Designing a Helical Minibinder Against a DUF5634 Family Protein

How does a small helical protein hold on to a surface that is greasy in one place and charged in the next? The target, a DUF5634 family protein from Bacillaceae, poses this problem. Its site is built mostly of strands, where hydrophobic side chains lie close to acidic ones and to a lone arginine. A binder has to bury the greasy patches while giving the charges suitable partners.

Target sequence: MDKQVEINPYYQYKRSTIKENDMDYLSREAILNEMNESLRPIMEKYNVNDIGIFEEQGEGNHYYIGYTIRKDDEVFMTHTPYVINDEGLLRPEKQEWVIETAEGDLRGFSSLEEVFEEMDKGLEH

Starting binder, a 67-residue minibinder: MTEEEKKIEELIEEILDLVKEIASNSKGGKHLFELAKIVQESPGDPGTDVIRLEFYLKKLEKIRDSQ

Modelled complex:
């Protein structure tokens, strides 16, 4: 089965029915619960040595939630950008994964499959 | 103290040492130092924290090598 292990599936389904500025805000815990349930499937599908979830407050109301990954002795971080409101609720700022690298961020990946394809290119060296 | 907790302490020490080698007005260096301090002051899962700190150290090394 060529099932993608995607960014939180809940957001993908919600995105198809909601305009960008009208997107529902979600609780931090709902997002983290879905990501926690995805950890083992991600490890198994992409042959990852270690995976965890990280959160990072950015400037202003920008908020980042994503994965820490160890694969083949390399460490990676990838995240989805969120906007946080005054009640602490989150909505995706953009429906994307961003790969964090020492040389800068790579943006615009639409799925974890694309993220791991890019990460695997780095590991070939 | 666990193996991971010892590794975290080692990574923090390496990060602090490396920040001394980076220009004091480096925004990247200050940001990464602040992120490392957050991990130190508010620990999460140790395995995750090791990866975060290893990543921050790699970014700091690139900043040092580029100045």
């Amino acid at each position: 089965m060529d099932k993608q292990v995607e960014i939180n599936p809940y957001y993908q389904y919600k995105r198809s029915t909601i305009k960008e500025n009208d997107m529902d805000y979600l609780s931090r815990e709902a997002i983290l619960n879905e990501m926690n349930e995805s950890l083992r499937p991600i490890m198994e599908k992409y042959n990852v040595n270690d995976i965890g979830i990280f959160e990072e407050q950015g400037e202003g109301n920008h908020y980042y939630i994503g994965y820490t990954i160890r694969k083949d002795d390399e460490v990676f971080m990838t995240h989805t950008p969120y906007v946080i409101n005054d009640e602490g609720l989150l909505r995706p700022e953009k429906q994307e994964w961003v790969i964090e690298t020492a040389e800068g961020d790579l943006r615009g990946f639409s799925s974890l499959e694309e993220v791991f394809e890019e990460m695997d290119k780095g590991l070939e060296h | 103290m666990t193996e991971e907790e010892k590794k975290i302490e080692e990574l923090i020490e390496e990060i602090l040492d490396l920040v001394k080698e980076i220009a004091s007005n480096s925004k990247g260096g200050k940001h990464l130092f602040e992120l490392a301090k957050i991990v130190q002051e508010s620990p999460g899962d140790p395995g995750t924290d090791v990866i975060r700190l290893e990543f921050y150290l790699k970014k700091l090394e690139k900043i040092r090598d580029s100045q």

On the target, Ile53, Phe54, Val75, Phe76 and Met77 supply hydrophobic surface, Arg70 is basic, and Asp50, Glu56, Glu74, Glu100, Glu103 and Asp105 are acidic. The binder meets them mainly through its third helix, with Leu35 of helix 2 helping at the edge. Structures and outcomes alike are computed, not measured: each variant ranks by how well a structure prediction model rates its interface with the target. Each is compared with the current lead, at first the starting binder.

1. Problem: Ile51 sits in the binder's helix 3. What happens if I51V trims its side chain by one carbon?
Solution: The variant ranks lower, and the current lead stays. In the lead, Ile51 packs against target residues Asp50, Thr68, Ile69, Arg70 and Val75. The model does not place Val51 reliably, so its new contacts cannot be read. The smaller side chain probably fills this broad contact less well.

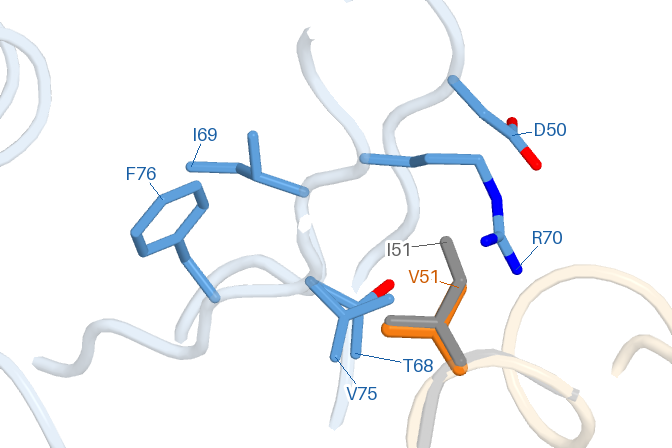
I51V in close-up, with the old side chain gray, the new one orange, and target residues including Thr68, Ile69, Arg70 and Val75 blue. In every panel, a dashed line is a polar contact in that particular model; the discussion ignores those that don't recur across predictions.

2. Problem: E54P/K62Y changes two helix 3 positions, putting a rigid proline at one and an aromatic ring at the other. Can the helix take both?
Solution: This pair is predicted to impair binding severely, so the lead is kept. Before, binder Glu54 forms a salt bridge with target Arg70 and packs on Val75, while Lys62 packs on Ala102 and pairs with Glu103. Neither new side chain is placed reliably. Proline has no charge to offer Arg70, which may contribute, but the pair does not separate the two mutations.

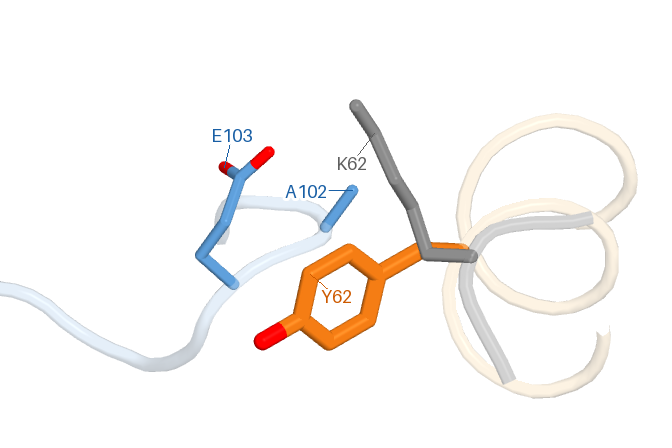
K62Y from this variant, laid onto the earlier design's pose, beside target residues Ala102 and Glu103.

3. Problem: T48Q/R52L lengthens a polar side chain in helix 3 and, one turn on, swaps a charged one for a greasy one. Does the surface accept the exchange?
Solution: The variant ranks far lower and is dropped. Binder Thr48 originally packs on target Gly52 and Thr68, and Arg52 on Phe54 and Thr68. The model is unsure where Gln48 and Leu52 go. Leucine gives up arginine's length and charge, a possible cost, though the blame cannot be divided.

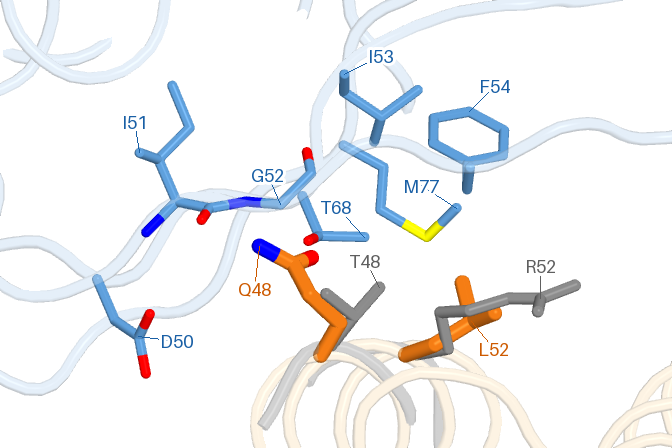
T48Q and R52L laid onto the earlier design's pose, near target residues including Gly52, Phe54 and Thr68.

4. Problem: L35W/K62E enlarges a hydrophobic side chain in helix 2 and reverses a charge in helix 3. How does the pair fare?
Solution: Much worse: binding is predicted to be strongly impaired, and the lead does not change. Leu35 had packed on target Glu56, and Lys62 had packed on Ala102 and bridged to Glu103. Neither replacement has a dependable position. Glu62 would bring negative charge toward the acidic Glu103, a likely penalty, but the effect of Trp35 remains unresolved.

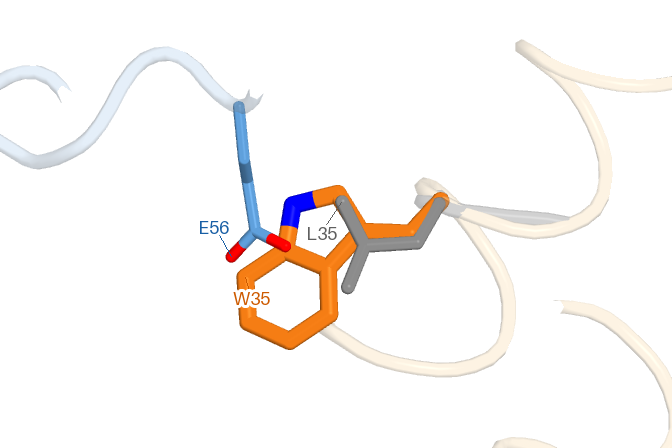
L35W laid onto the earlier design's pose, with target residue Glu56.

5. Problem: P46Y/F55L places an aromatic residue near the start of helix 3 and exchanges another, further along, for a compact aliphatic one. Is that a good trade?
Solution: The variant ranks far higher and becomes the current lead, carrying both mutations forward. Phe55 packs on target Met77, Glu100 and Thr101; Leu55 keeps these and adds Phe76 and Ala102. The smaller, flexible leucine may suit this patch better. Residue 46 has no steady target contact before or after, so its share is unknown. The gain comes even though Lys58 loses its salt bridge with Glu74 and Lys62 now packs on Glu103 rather than Ala102.

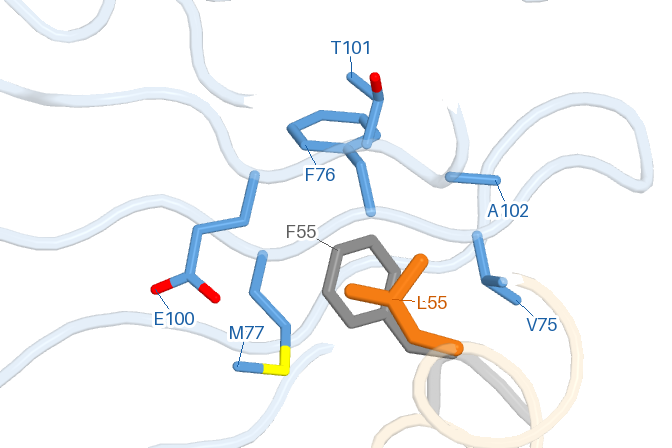
F55L beside target residues including Phe76, Met77, Glu100, Thr101 and Ala102.

6. Problem: Ser26 lies in a binder loop. Can S26P stiffen it harmlessly?
Solution: No; the variant ranks far lower, and the lead stands. Neither serine nor proline has a steady contact with the target, so the contacts do not explain the drop. Proline restricts the backbone, which could disturb the binder's own fold.

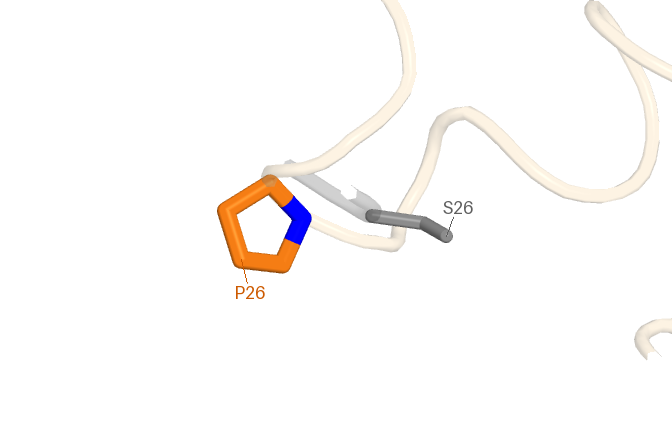
S26P, with the old binder laid onto the new pose; no target residue is close enough to be drawn.

7. Problem: E41I replaces a charged residue with a greasy one near the end of helix 2. Does it matter?
Solution: It is predicted to impair binding badly, and the mutation is not kept. Residue 41 has no steady target contact in either form. Elsewhere the binder even gains some: Arg52 bridges to target Glu56, Glu54 packs on Val75, and Lys62 packs on Ala102. The contacts therefore leave the fall unexplained.

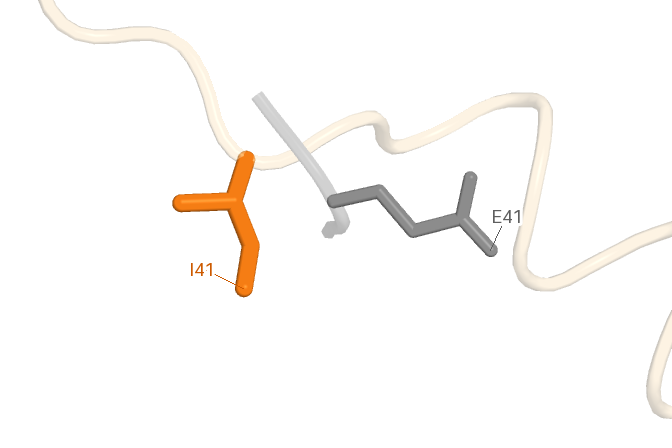
E41I in close-up; no target residue is close enough to be drawn.

8. Problem: F33P/K62Y puts proline inside helix 2 and tyrosine in helix 3. What does the combination do?
Solution: It ranks lower than the current lead, which stays in place. Residue 33 has no steady target contact before or after, and residue 62 packs on target Glu103 as either lysine or tyrosine. With so little change at the interface, the cost may lie in the fold, since proline fits poorly inside a helix.

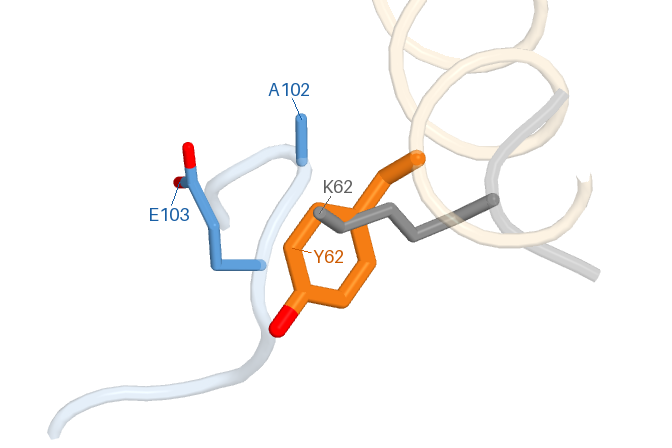
K62Y from this variant, with target residues Ala102 and Glu103.

9. Problem: S24K/Q67L adds a charge in a loop and a greasy side chain at the binder's last residue. Are such remote positions free to change?
Solution: Not as this pair; the variant falls far down the ranking and is set aside. None of the side chains involved, old or new, steadily touches the target. Arg52 gains a salt bridge with target Glu56 and Lys62 packs on Ala102, yet the result is poor. The contacts offer no reason.

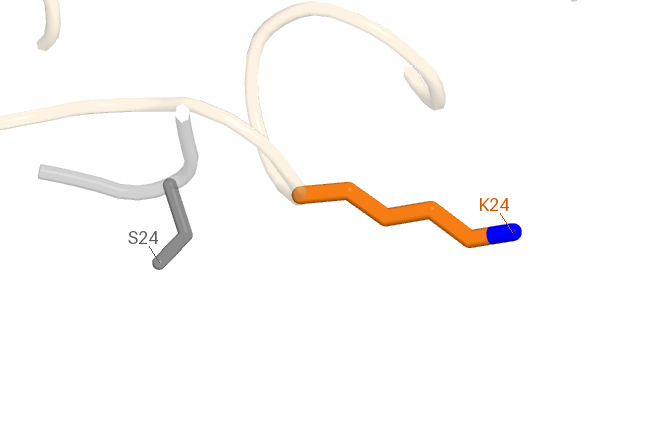
S24K, with the old binder laid onto the new pose; no target residue is close enough to be drawn.

10. Problem: T48L/K62Y makes one helix 3 position greasier and another aromatic. Does the site reward the added hydrophobic surface?
Solution: The variant ranks far lower, leaving the lead unchanged. Thr48 packs on target Thr68, whereas Leu48 packs on Gly52 instead. Residue 62 keeps its packing on Glu103. Leucine lacks threonine's hydroxyl and may be a poorer neighbor for polar Thr68, though two mutations are in play.

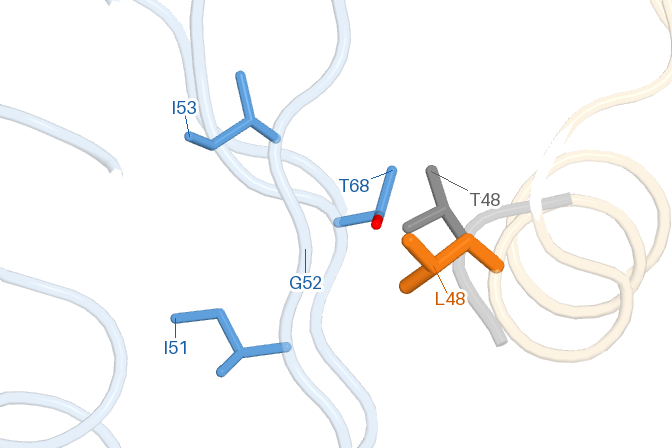
T48L near target residues Ile51, Gly52, Ile53 and Thr68.

11. Problem: R52F/E54Y replaces two charged side chains of helix 3 with aromatic ones. Can rings stand in for charges?
Solution: Not here, by this prediction: binding is heavily impaired, and the lead holds. Arg52 packs on target Phe54, Thr68 and Met77, while Glu54 forms a salt bridge with Arg70. Phe52 and Tyr54 cannot be placed reliably. Tyrosine carries no negative charge to pair with Arg70, a plausible loss, but the two effects are not separated.

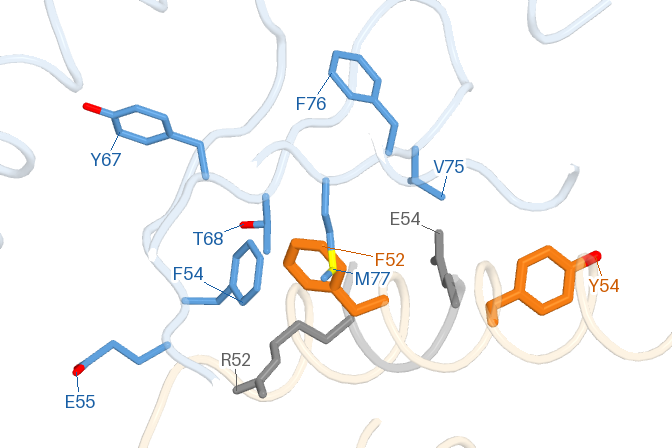
R52F and E54Y laid onto the earlier design's pose, near target residues including Phe54, Thr68, Val75 and Met77.

12. Problem: L35I keeps the size and greasiness of a helix 2 side chain but moves its branch. Is shape alone important?
Solution: It seems so, as the variant ranks lower and is not adopted. Leu35 packs on target Glu56; Ile35 has no steady contact. Arg52 gains a salt bridge with Glu56, but this does not rescue the ranking. Isoleucine's different shape probably suits the spot less well.

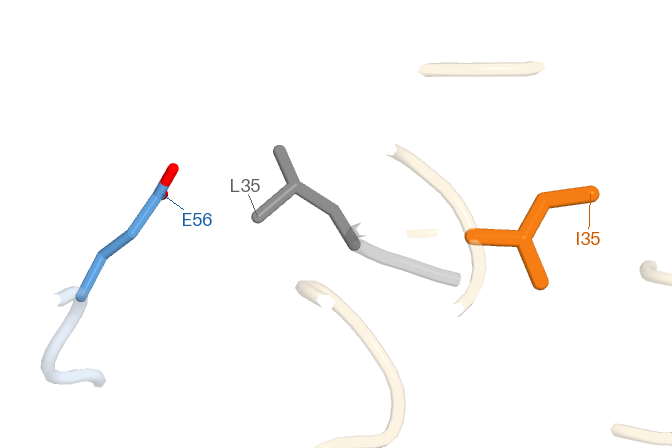
L35I beside target residue Glu56.

13. Problem: L35Y/R52W brings in two large aromatics, one in helix 2 and one in helix 3. Where do they settle?
Solution: In a different pose, and one that ranks far lower, so the lead remains. Leu35 packs on target Glu56, but Tyr35 packs on Val75 and Met77. Arg52 packs on Phe54, Thr68 and Met77, but Trp52 packs on Ala102. The added bulk may favor the shift; which mutation drives it is unclear.

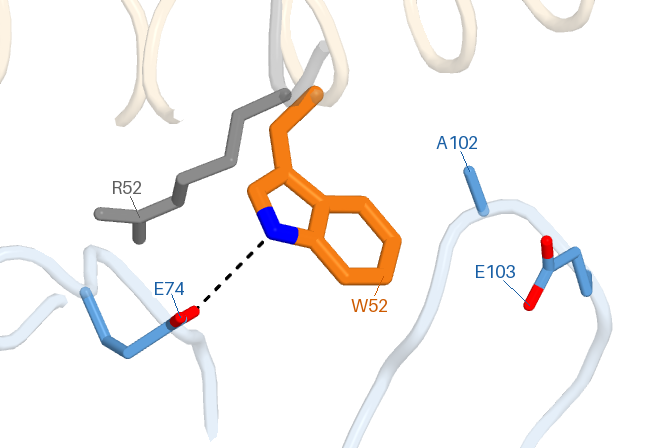
R52W, with the old binder laid onto the new pose, near target residues Glu74, Ala102 and Glu103.

14. Problem: K62Y now stands alone, trading a positive charge for an aromatic ring in helix 3. What does it do without a partner?
Solution: The variant ranks higher and becomes the current lead. Lys62 packs on target Glu103; Tyr62 packs on both Glu103 and Ala102, while Leu55 gives up its contact with Ala102. The ring probably offers more surface for packing. Earlier variants pairing K62Y with E54P, F33P or T48L all rank below their leads, so the partners are the likelier source of trouble.

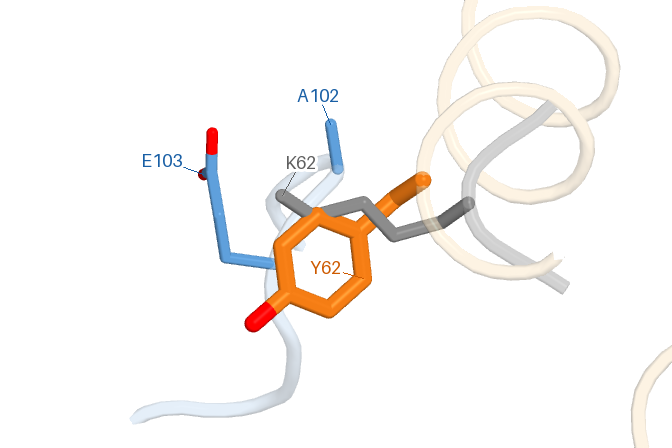
K62Y as a single mutation, with target residues Ala102 and Glu103.

15. Problem: L55Y puts an aromatic side chain, this time with a hydroxyl, back into the middle of helix 3. Does the extra polar group help?
Solution: The variant is predicted to impair binding greatly, and Leu55 stays. Leucine packs on target Val75, Phe76, Met77, Glu100 and Thr101. Tyr55 keeps the last three and makes a hydrogen bond to the backbone of Thr101, but loses Val75 and Phe76. Leu35 also loses Glu56. The new hydrogen bond apparently does not repay the lost hydrophobic packing.

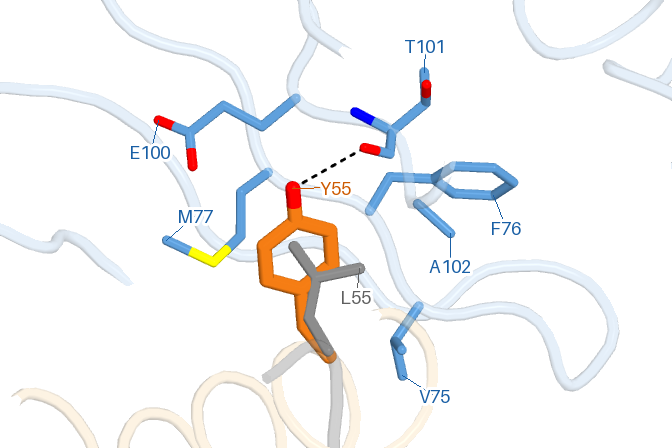
L55Y beside target residues including Val75, Phe76, Met77, Glu100 and Thr101.

16. Problem: L57V shortens a greasy side chain in helix 3. Does the binder notice?
Solution: Hardly; the variant ranks level with the lead, which is retained. Neither leucine nor valine has a steady target contact here, and both are hydrophobic, which fits the neutral result.

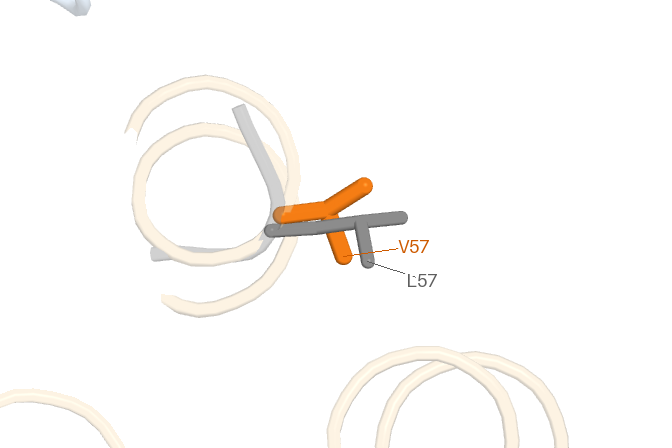
L57V in close-up; no target residue is close enough to be drawn.

17. Problem: Gly47, near the start of helix 3, has no side chain. Can G47F put one to use?
Solution: The variant ranks lower, and glycine is kept. Gly47 only grazes target Asp50, while Phe47 packs on it. More contact does not mean a better prediction here, perhaps because a greasy ring is a poor match for a charged acid.

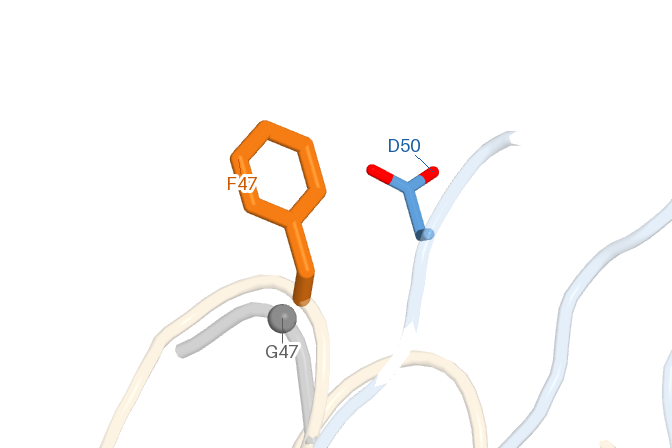
G47F beside target residue Asp50.

The best design overall is the lead from variant 14, which carries P46Y, F55L and K62Y and ranks far above the starting binder.

Final binder: MTEEEKKIEELIEEILDLVKEIASNSKGGKHLFELAKIVQESPGDYGTDVIRLELYLKKLEYIRDSQ

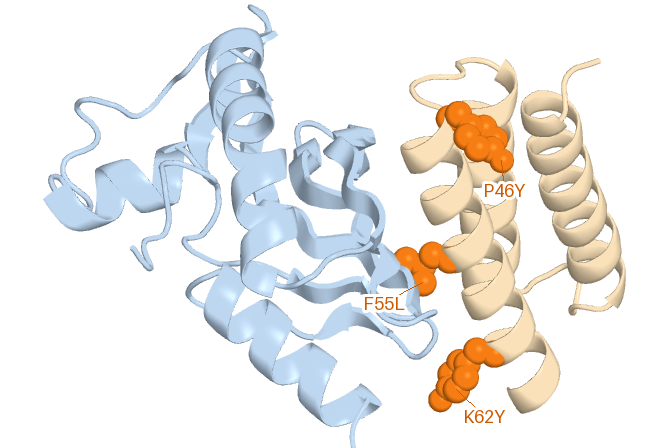
The whole final complex, with the target pale blue, the binder pale orange, and the side chains that differ from the start shown as orange spheres.

What does this target want from a binder? The predictions favor a third helix that alternates greasy and charged side chains to match the surface. At binder position 55, leucine suits the hydrophobic patch of Val75, Phe76 and Met77; tyrosine alone is much worse, and the gain over phenylalanine comes together with P46Y. At 51, isoleucine is preferred to valine. At 62, tyrosine beats lysine beside Ala102 and Glu103.

The charged and polar positions call for more caution, because their mutations come only in pairs. Glutamate at 54 faces Arg70, and the variants with proline or tyrosine there fall far. Arginine at 52 packs across Phe54, Thr68 and Met77, and variants with leucine, phenylalanine or tryptophan do badly. Threonine at 48 looks safer than glutamine or leucine. In the final model, Lys59 hydrogen-bonds to the backbone of Thr101 and forms a salt bridge with Asp105; it is never varied, so keeping it is only prudent.

In helix 2, leucine at 35 is favored over isoleucine, and the pairs with larger aromatics there also fail. The predictions advise against a phenylalanine beside Asp50, and against assuming that residues away from the target are free: S26P and E41I each cost a great deal, while L57V costs nothing noticeable. Contacts alone do not settle a design's rank, and only experiment can show whether this one binds.